Antibody Fv design against a CipC-like antibiotic response protein from leotiomyceta

Target sequence: MGFWDKNEDKYQQVYENDNFEENKSSFGHELIAGGAAFAGFKAFEDHQRKEGKPVSHQFAKELLAGFAGAEVDKLAETKGEDWFDREKAQHEAKKQAEHMYDEHYVNGQGANQYDPNQYGRPEHFDRRGW

Starting Fv, numbered sequentially along each chain: VH: EVKLLESGGGLVKPGGSLKLSCTASGITLSNSHTSWVRQIPEKRLEWVASITGVGFPTYPDSVAGRFTISRDNVRNILYLQMSSLRSEDTALYYCARGVSLRYWGQGTLVTVSS VL: DIVMTQAAFSNPVTLGTSASISCRSTKSVDPLFLSGLLYWYLQKPGQSPQLLIYQTSNRASGVPNRFSSSGSGTDFTLRISRVEAEDVGVYYCAQDDGLVYTFGGGTKLEIK

Computed backbone of the complex, before any changes:
């Protein structure tokens, strides 16, 4: 199971969990981080593809990490900061988002830079109707 | 009790520079989304900078290239370095913490005038 | 570019009655926390803004339950039941996409 499939599963467990409040005590920072990385990637893609110019992989990954970190912060502020390790979740979300980026763009597309006019966004979003 | 306190405002001529600081007690700013928002008296609020929990800064076009947000996680201080200041930058500058901008300071006044 | 539109003034209200404040955005709010979340703030005279509603419909800690937010897409309403004197101030809506914020122009609540 690749990074995209694993983190989509974590997104479902966190963001689409009807029994979240009853189950959250079993959620570690890695589950939170994977869900946030998936959600943050969507926000990154929406942002970059709206006005997108080609940017380096380094710049794209830094911005993507920012979006993933913001999703961790949203979850912490919705459910209280003390219910998961925020710092570990932020670092792990950045790591997972960067792996997803490499899987899709660097390895999957062979891209030399992030270029929304040359490379399509990850299919996982289309499958969800997003 | 959470308190944010801005400082460093003052009178400056167009083209000048200022560095604003925001200190926090009762919470940490480390690894937290933190922002600067400004307000011209009796006008709307305007977002001018954020830095994410992982340290990535963002700005609107109106200040990009002139303002730099940074955070000293050890000292628990948020900064806004402003340069090439213009009269339209005159405002009360608030720091805020959280993605939802949950905590706000009292603001520090920046006046850009000849 | 996102534009958030509010009327500059609410209809004046009698203490103890309800008030409604409207906000319209040019960008739809996504209910799944992906981007475009909506917030409401109150700025009382001489004070900093304070958060009332975050993530579209959640009340911030310490905010009375007489404040509520409703709406979807591009149109949102803040309701204040049983308006009290301390509710006087300017109400701002705001939207973010995780890294960018846009504020409405504010609506001043006035008491008859």

All structures here are computer models, and every effect on binding is predicted from them rather than measured.

The first mutant changes H to L at VH position 33, R to Q at VH 97 and F to V at VL 33. In the starting baseline, VH H33's backbone hydrogen-bonds to target D73, VH R97 sits near the like-charged target R86, and VL F33 packs against target Y15. Predicted affinity decreases sharply. No reliable pose emerges to show why.

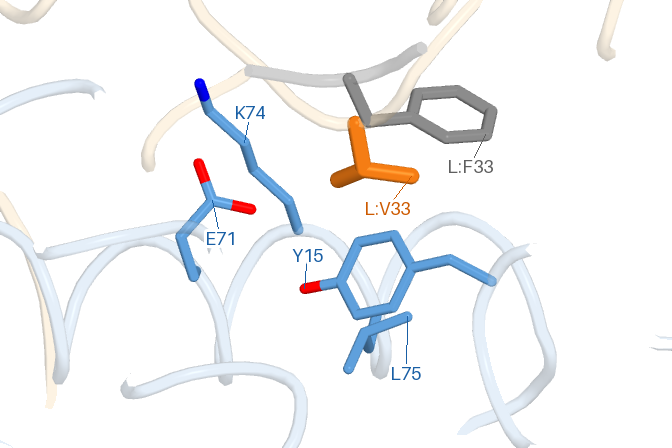
F to V at VL 33 near target Y15, E71 and K74, with the old side chain gray, the new one orange and the target blue. The close-ups each come from a single predicted structure, whose polar contacts are dashed; the text counts only contacts that most of the models share.

Next come V to H at VH 54, which packs against target Q90, and D to S at VL 97, which grazes target H47 and F67. This pair is predicted to diminish binding. The histidine reaches target A65 and G66, hydrogen-bonding to the G66 backbone, but VH N31 loses its packing on target E87 and VL D96 its salt bridge to target K74. The larger ring may shift the fit.

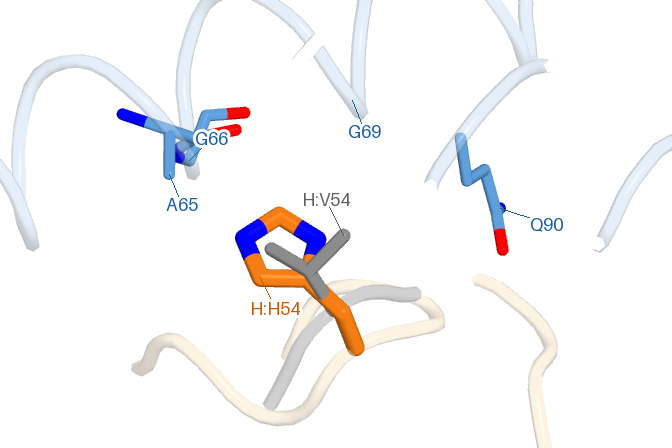
V to H at VH 54, with target A65, G66 and Q90.

Another mutant takes F to M at VL 33, against target Y15, and G to L at VL 98, which only brushes target A70 and K74. It is predicted to bind more tightly and becomes the baseline. VL M33 lies against target K42 and W130, while VL L98 packs on target A43, D46 and H47, plausibly covering helix surface that glycine leaves bare. VH N31 and S32 also gain hydrogen bonds to target R86.

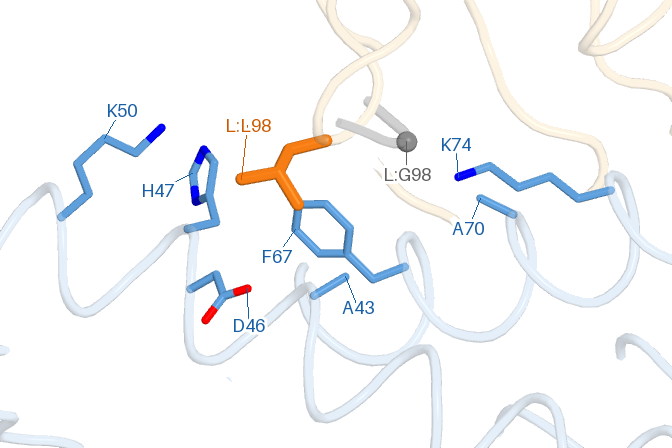
G to L at VL 98, with target A43, D46 and H47.

The following mutant combines V to I at VH 54, against target G69 and Q90, M back to F at VL 33, and L to M at VL 38, which has no lasting contact. Predicted affinity is essentially unchanged, and the baseline stays. VH I54 touches target Q90 and K94, and the bonds to R86 disappear. VL F33 covers the same K42 and W130 as methionine, hinting that VL L98 matters more to the preceding gain.

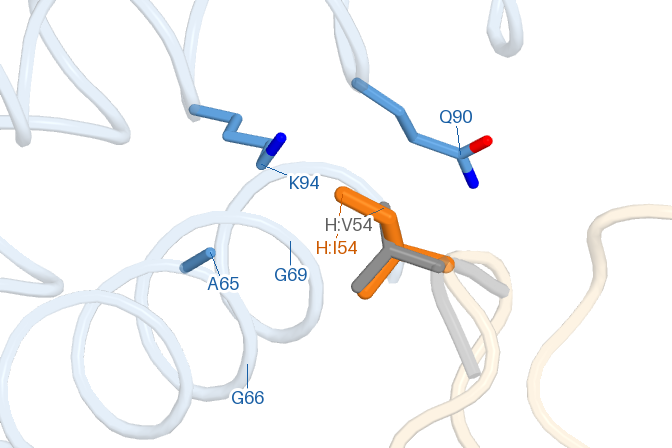
V to I at VH 54, with target G69, Q90 and K94.

In VH, S to I at position 30, S to R at 32 and G to A at 98 come together. S30 skims target R86, S32 hydrogen-bonds to it, and G98 skims target E77. The mutant is predicted to bind about as well and is not kept. VH R32 forms a salt bridge with target D82 but crowds the positive R86, effects that may cancel.

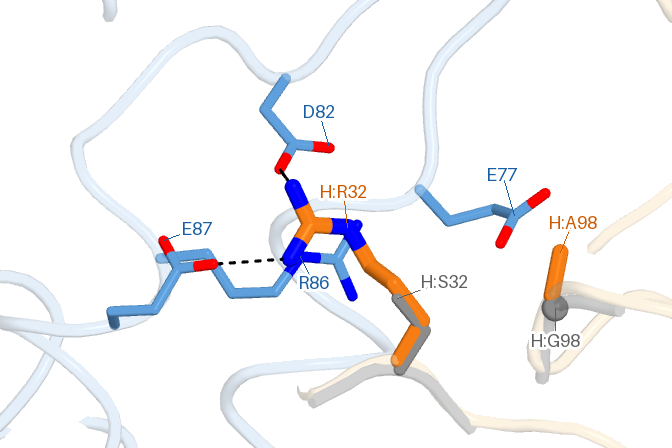
S to R at VH 32 and G to A at VH 98, with target E77, D82 and R86.

The next set is N to D at VH 31, V to H at VH 99 and L to Y at VL 99. The asparagine hydrogen-bonds to target R86, E87 and Q90, the valine packs on target D73 and K74, and the leucine on target F67 and A70. Predicted affinity decreases steeply. VH D31 loses contact, perhaps repelled by E87. Both new rings add contacts, yet VL Y54 and Q55 lose their hydrogen bonds to the target backbone at T78 and K74, suggesting that the bulk displaces neighbors.

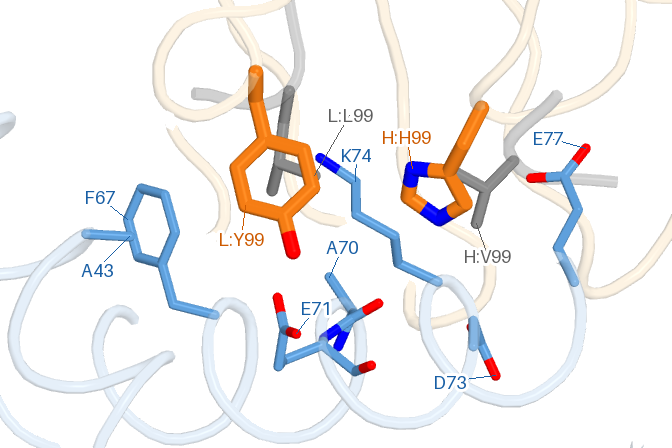
V to H at VH 99 and L to Y at VL 99, with target F67, A70, D73 and K74.

N to K at VH 31, beside target E87, is paired with Y to R at VL 54, which bonds to the target T78 backbone, and D to Y at VL 97, which has no stable contact. Predicted binding holds level, as does the baseline. VH K31 makes a salt bridge with E87, possibly offsetting the contact lost at VL 54, while VL Y97 merely brushes target D46.

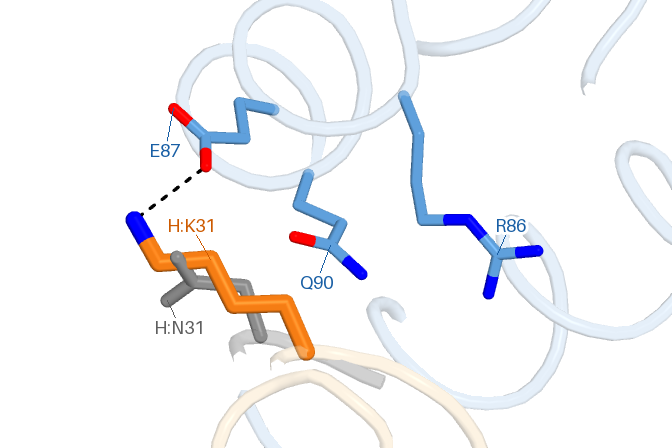
N to K at VH 31, with target R86, E87 and Q90.

Then VH takes N to P at position 31, replacing that same hydrogen-bonding asparagine, and T to I at 52, which lightly touches target G66, A70 and D73. The mutant is predicted to bind worse. VH I52 packs on G66, but VH P31 only rests against target Q90, and VH V54 loses its packing. Proline lacks a backbone NH and a polar side chain, which may suit this polar patch poorly.

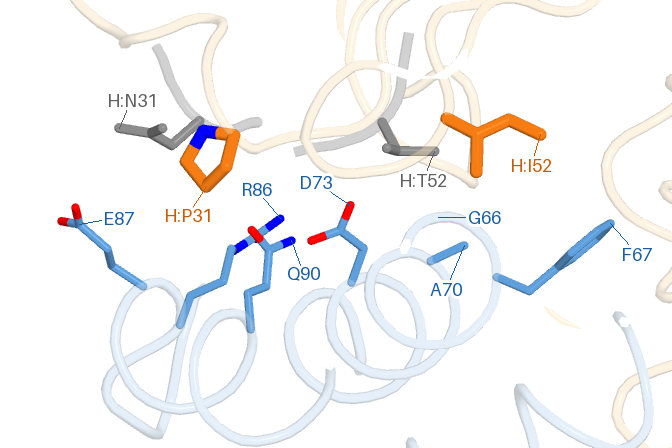
N to P at VH 31 and T to I at VH 52, with target G66, E87 and Q90.

A further mutant has R to F at VH 102, which makes no consistent contact, Y to V at VL 54, bonded to target T78, and L to R at VL 99, against target F67 and A70. These are predicted to diminish binding greatly, and the pose is uncertain. A charge on that nonpolar patch is one possible cause.

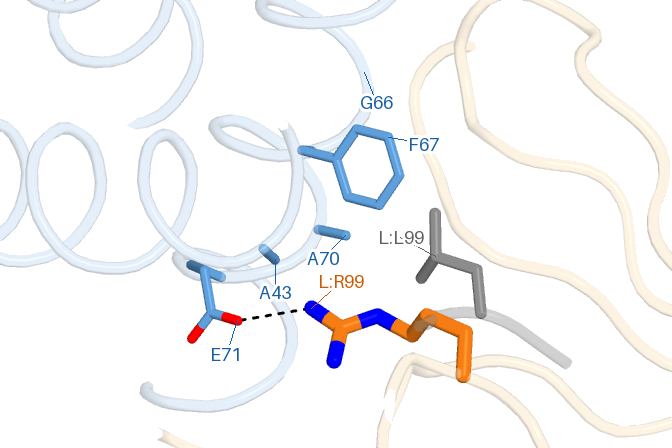
L to R at VL 99, with target G66, F67 and A70.

S to G at VH 100, Y to F at VL 54 and L to I at VL 98 follow. The serine hydrogen-bonds to target E77, the tyrosine to the target T78 backbone, and the leucine packs on target A43, D46 and H47. Predicted affinity decreases. VL I98 keeps that packing and adds target F67, so the likelier cost is the lost hydrogen bonds: VH G100 hardly reaches E77, and VL F54 only packs against T78.

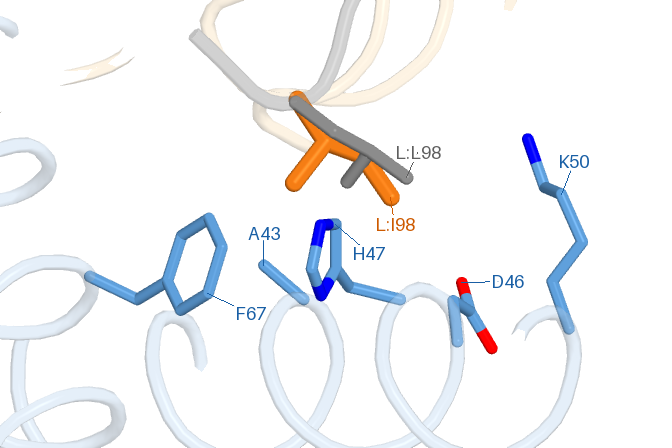
L to I at VL 98, with target A43, D46, H47 and F67.

S to G at VH 100 appears again, with G to L at VH 53 and L to A at VL 32. The old backbones hydrogen-bond to target E77, D73 and Y11, respectively. This mutant is predicted to bind much more weakly and has no dependable pose. Leucine may not fit where glycine approaches the helix, though the cause is unresolved.

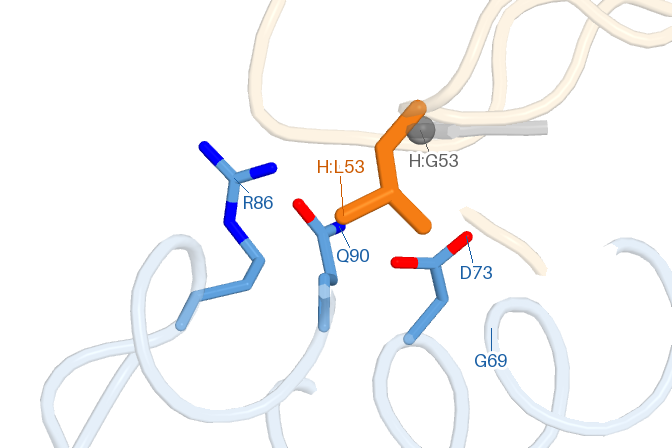
G to L at VH 53, overlaid on the baseline pose, with target G69, D73 and R86.

Next are N to S at VH 31, by target E87 and Q90, V to L at VH 99, on target D73 and K74, and D to L at VL 96, which forms a salt bridge with K74. The combination is predicted to boost binding and becomes the baseline. VH S31 still packs on E87, VH L99 keeps valine's contacts, and VL L96 has no regular partner, so the salt bridge appears dispensable here. VH T52 and V54 gain packing on target G66 and A65, but the contacts do not clearly explain the improvement.

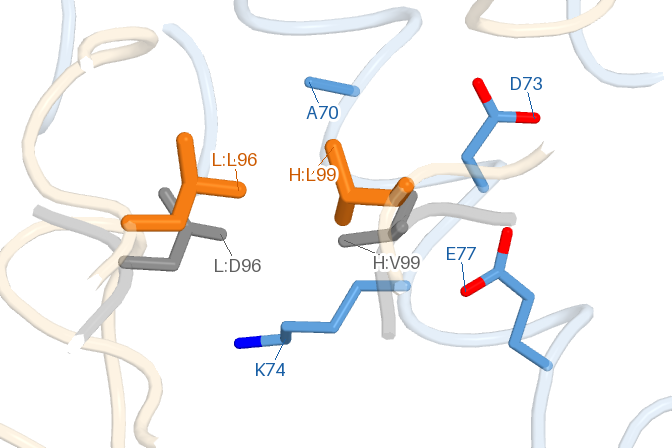
V to L at VH 99 and D to L at VL 96, with target D73, K74 and E77.

The next mutant makes V to T at VH 54, against target A65, R to K at VH 97, near target R86, and S to A at VL 35, which grazes target D46. Predicted affinity increases, and all three are carried forward. VH T54 keeps the packing and hydrogen-bonds to the target G66 backbone, as histidine did earlier but with less bulk. VH K97 and VL A35 make no lasting contact, so reduced repulsion from R86 may also contribute.

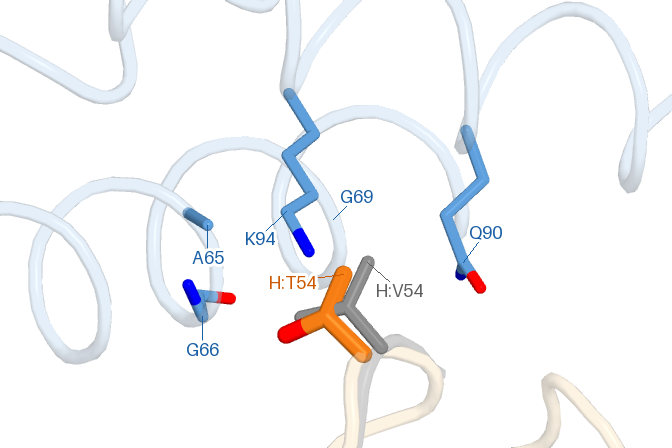
V to T at VH 54, with target A65, G66 and G69.

T back to V at VH 54, bonded to target G66, comes with Y to H at VL 39, which has no persistent contact, and L to I at VL 99, on target F67. The mutant is predicted to bind far worse. The G66 bond is gone and VL L34 leaves target A43, although VL I99 keeps F67 and adds target H47. The lost bond may explain only part of so large a drop.

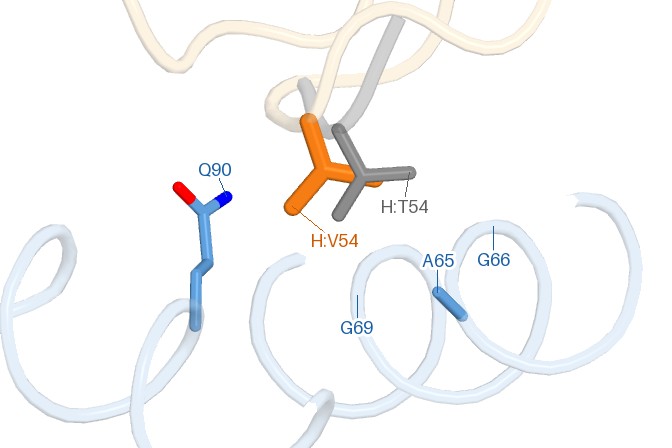
T to V at VH 54, with target A65, G66 and G69.

H to F at VH 33, just touching target D73, joins L to F at VL 38, which has no regular target partner. Predicted affinity stays about the same, so neither is kept. VH F33 packs on target A70 while VL Y54 loses its bond to target T78, perhaps an even trade.

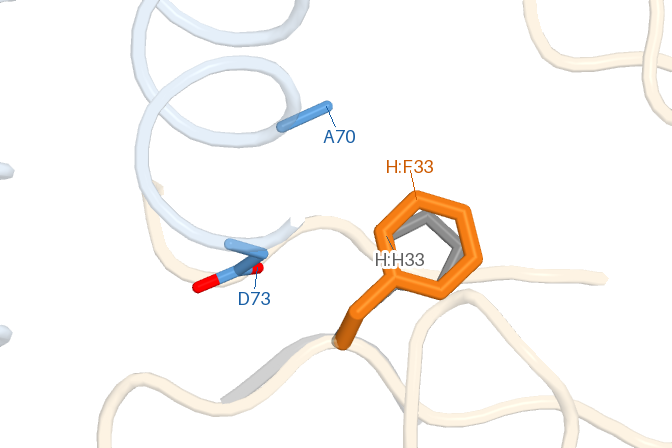
H to F at VH 33, with target A70 and D73.

Another set is S to E at VH 32, which brushes target R86, Y to R at VL 39, without steady contact, and L to W at VL 99, on target F67. It is predicted to bind far more weakly, with no trustworthy pose. Tryptophan may be too large here, or VL Y39 may support the binding loops.

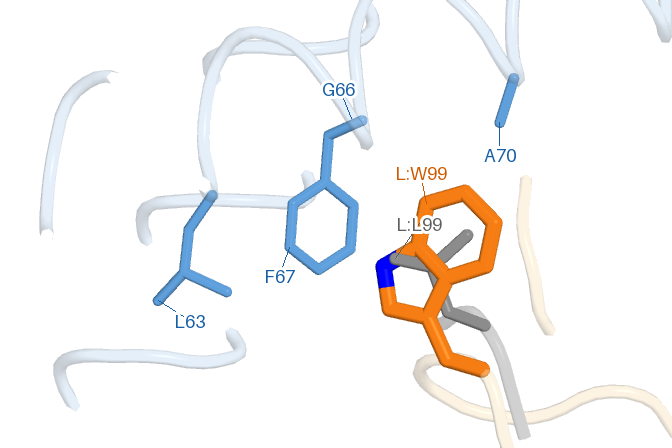
L to W at VL 99, with target L63, G66 and F67.

The best design is the baseline carrying VH S31, T54, K97 and L99 with VL M33, A35, L96 and L98. It has a confidently modelled interface and is predicted to bind far more tightly than the start.

Final Fv: VH: EVKLLESGGGLVKPGGSLKLSCTASGITLSSSHTSWVRQIPEKRLEWVASITGTGFPTYPDSVAGRFTISRDNVRNILYLQMSSLRSEDTALYYCAKGLSLRYWGQGTLVTVSS VL: DIVMTQAAFSNPVTLGTSASISCRSTKSVDPLMLAGLLYWYLQKPGQSPQLLIYQTSNRASGVPNRFSSSGSGTDFTLRISRVEAEDVGVYYCAQLDLLVYTFGGGTKLEIK

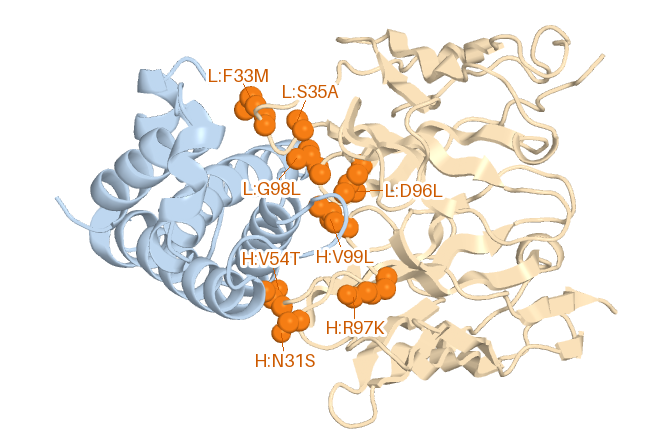
The final complex, with the target pale blue, the Fv pale orange and the mutated side chains as orange spheres.

The predictions favor nonpolar packing along the target's helices: leucine at VL 98 against A43, D46, H47 and F67, leucines at VL 34 and 99 against F67, and methionine or phenylalanine at VL 33 against K42 and W130. VH F56 covers target F59, E62 and L63, while aliphatic VH L99 and VL L37 lie against target K74. Around this core they favor neutral hydrogen-bonding groups: threonine at VH 54 for the target G66 backbone, serine at VH 100 for E77, and VL Y54 and Q55 for the backbone at T78 and K74. A small polar residue at VH 31 suits target E87 and Q90.

They give little reason to add salt bridges, and they discourage replacing VL L99, VL Y39 or VH G53, removing the serine at VH 100, or placing aspartate or proline at VH 31. Every mutant carries several mutations, so these preferences remain inferences from combinations.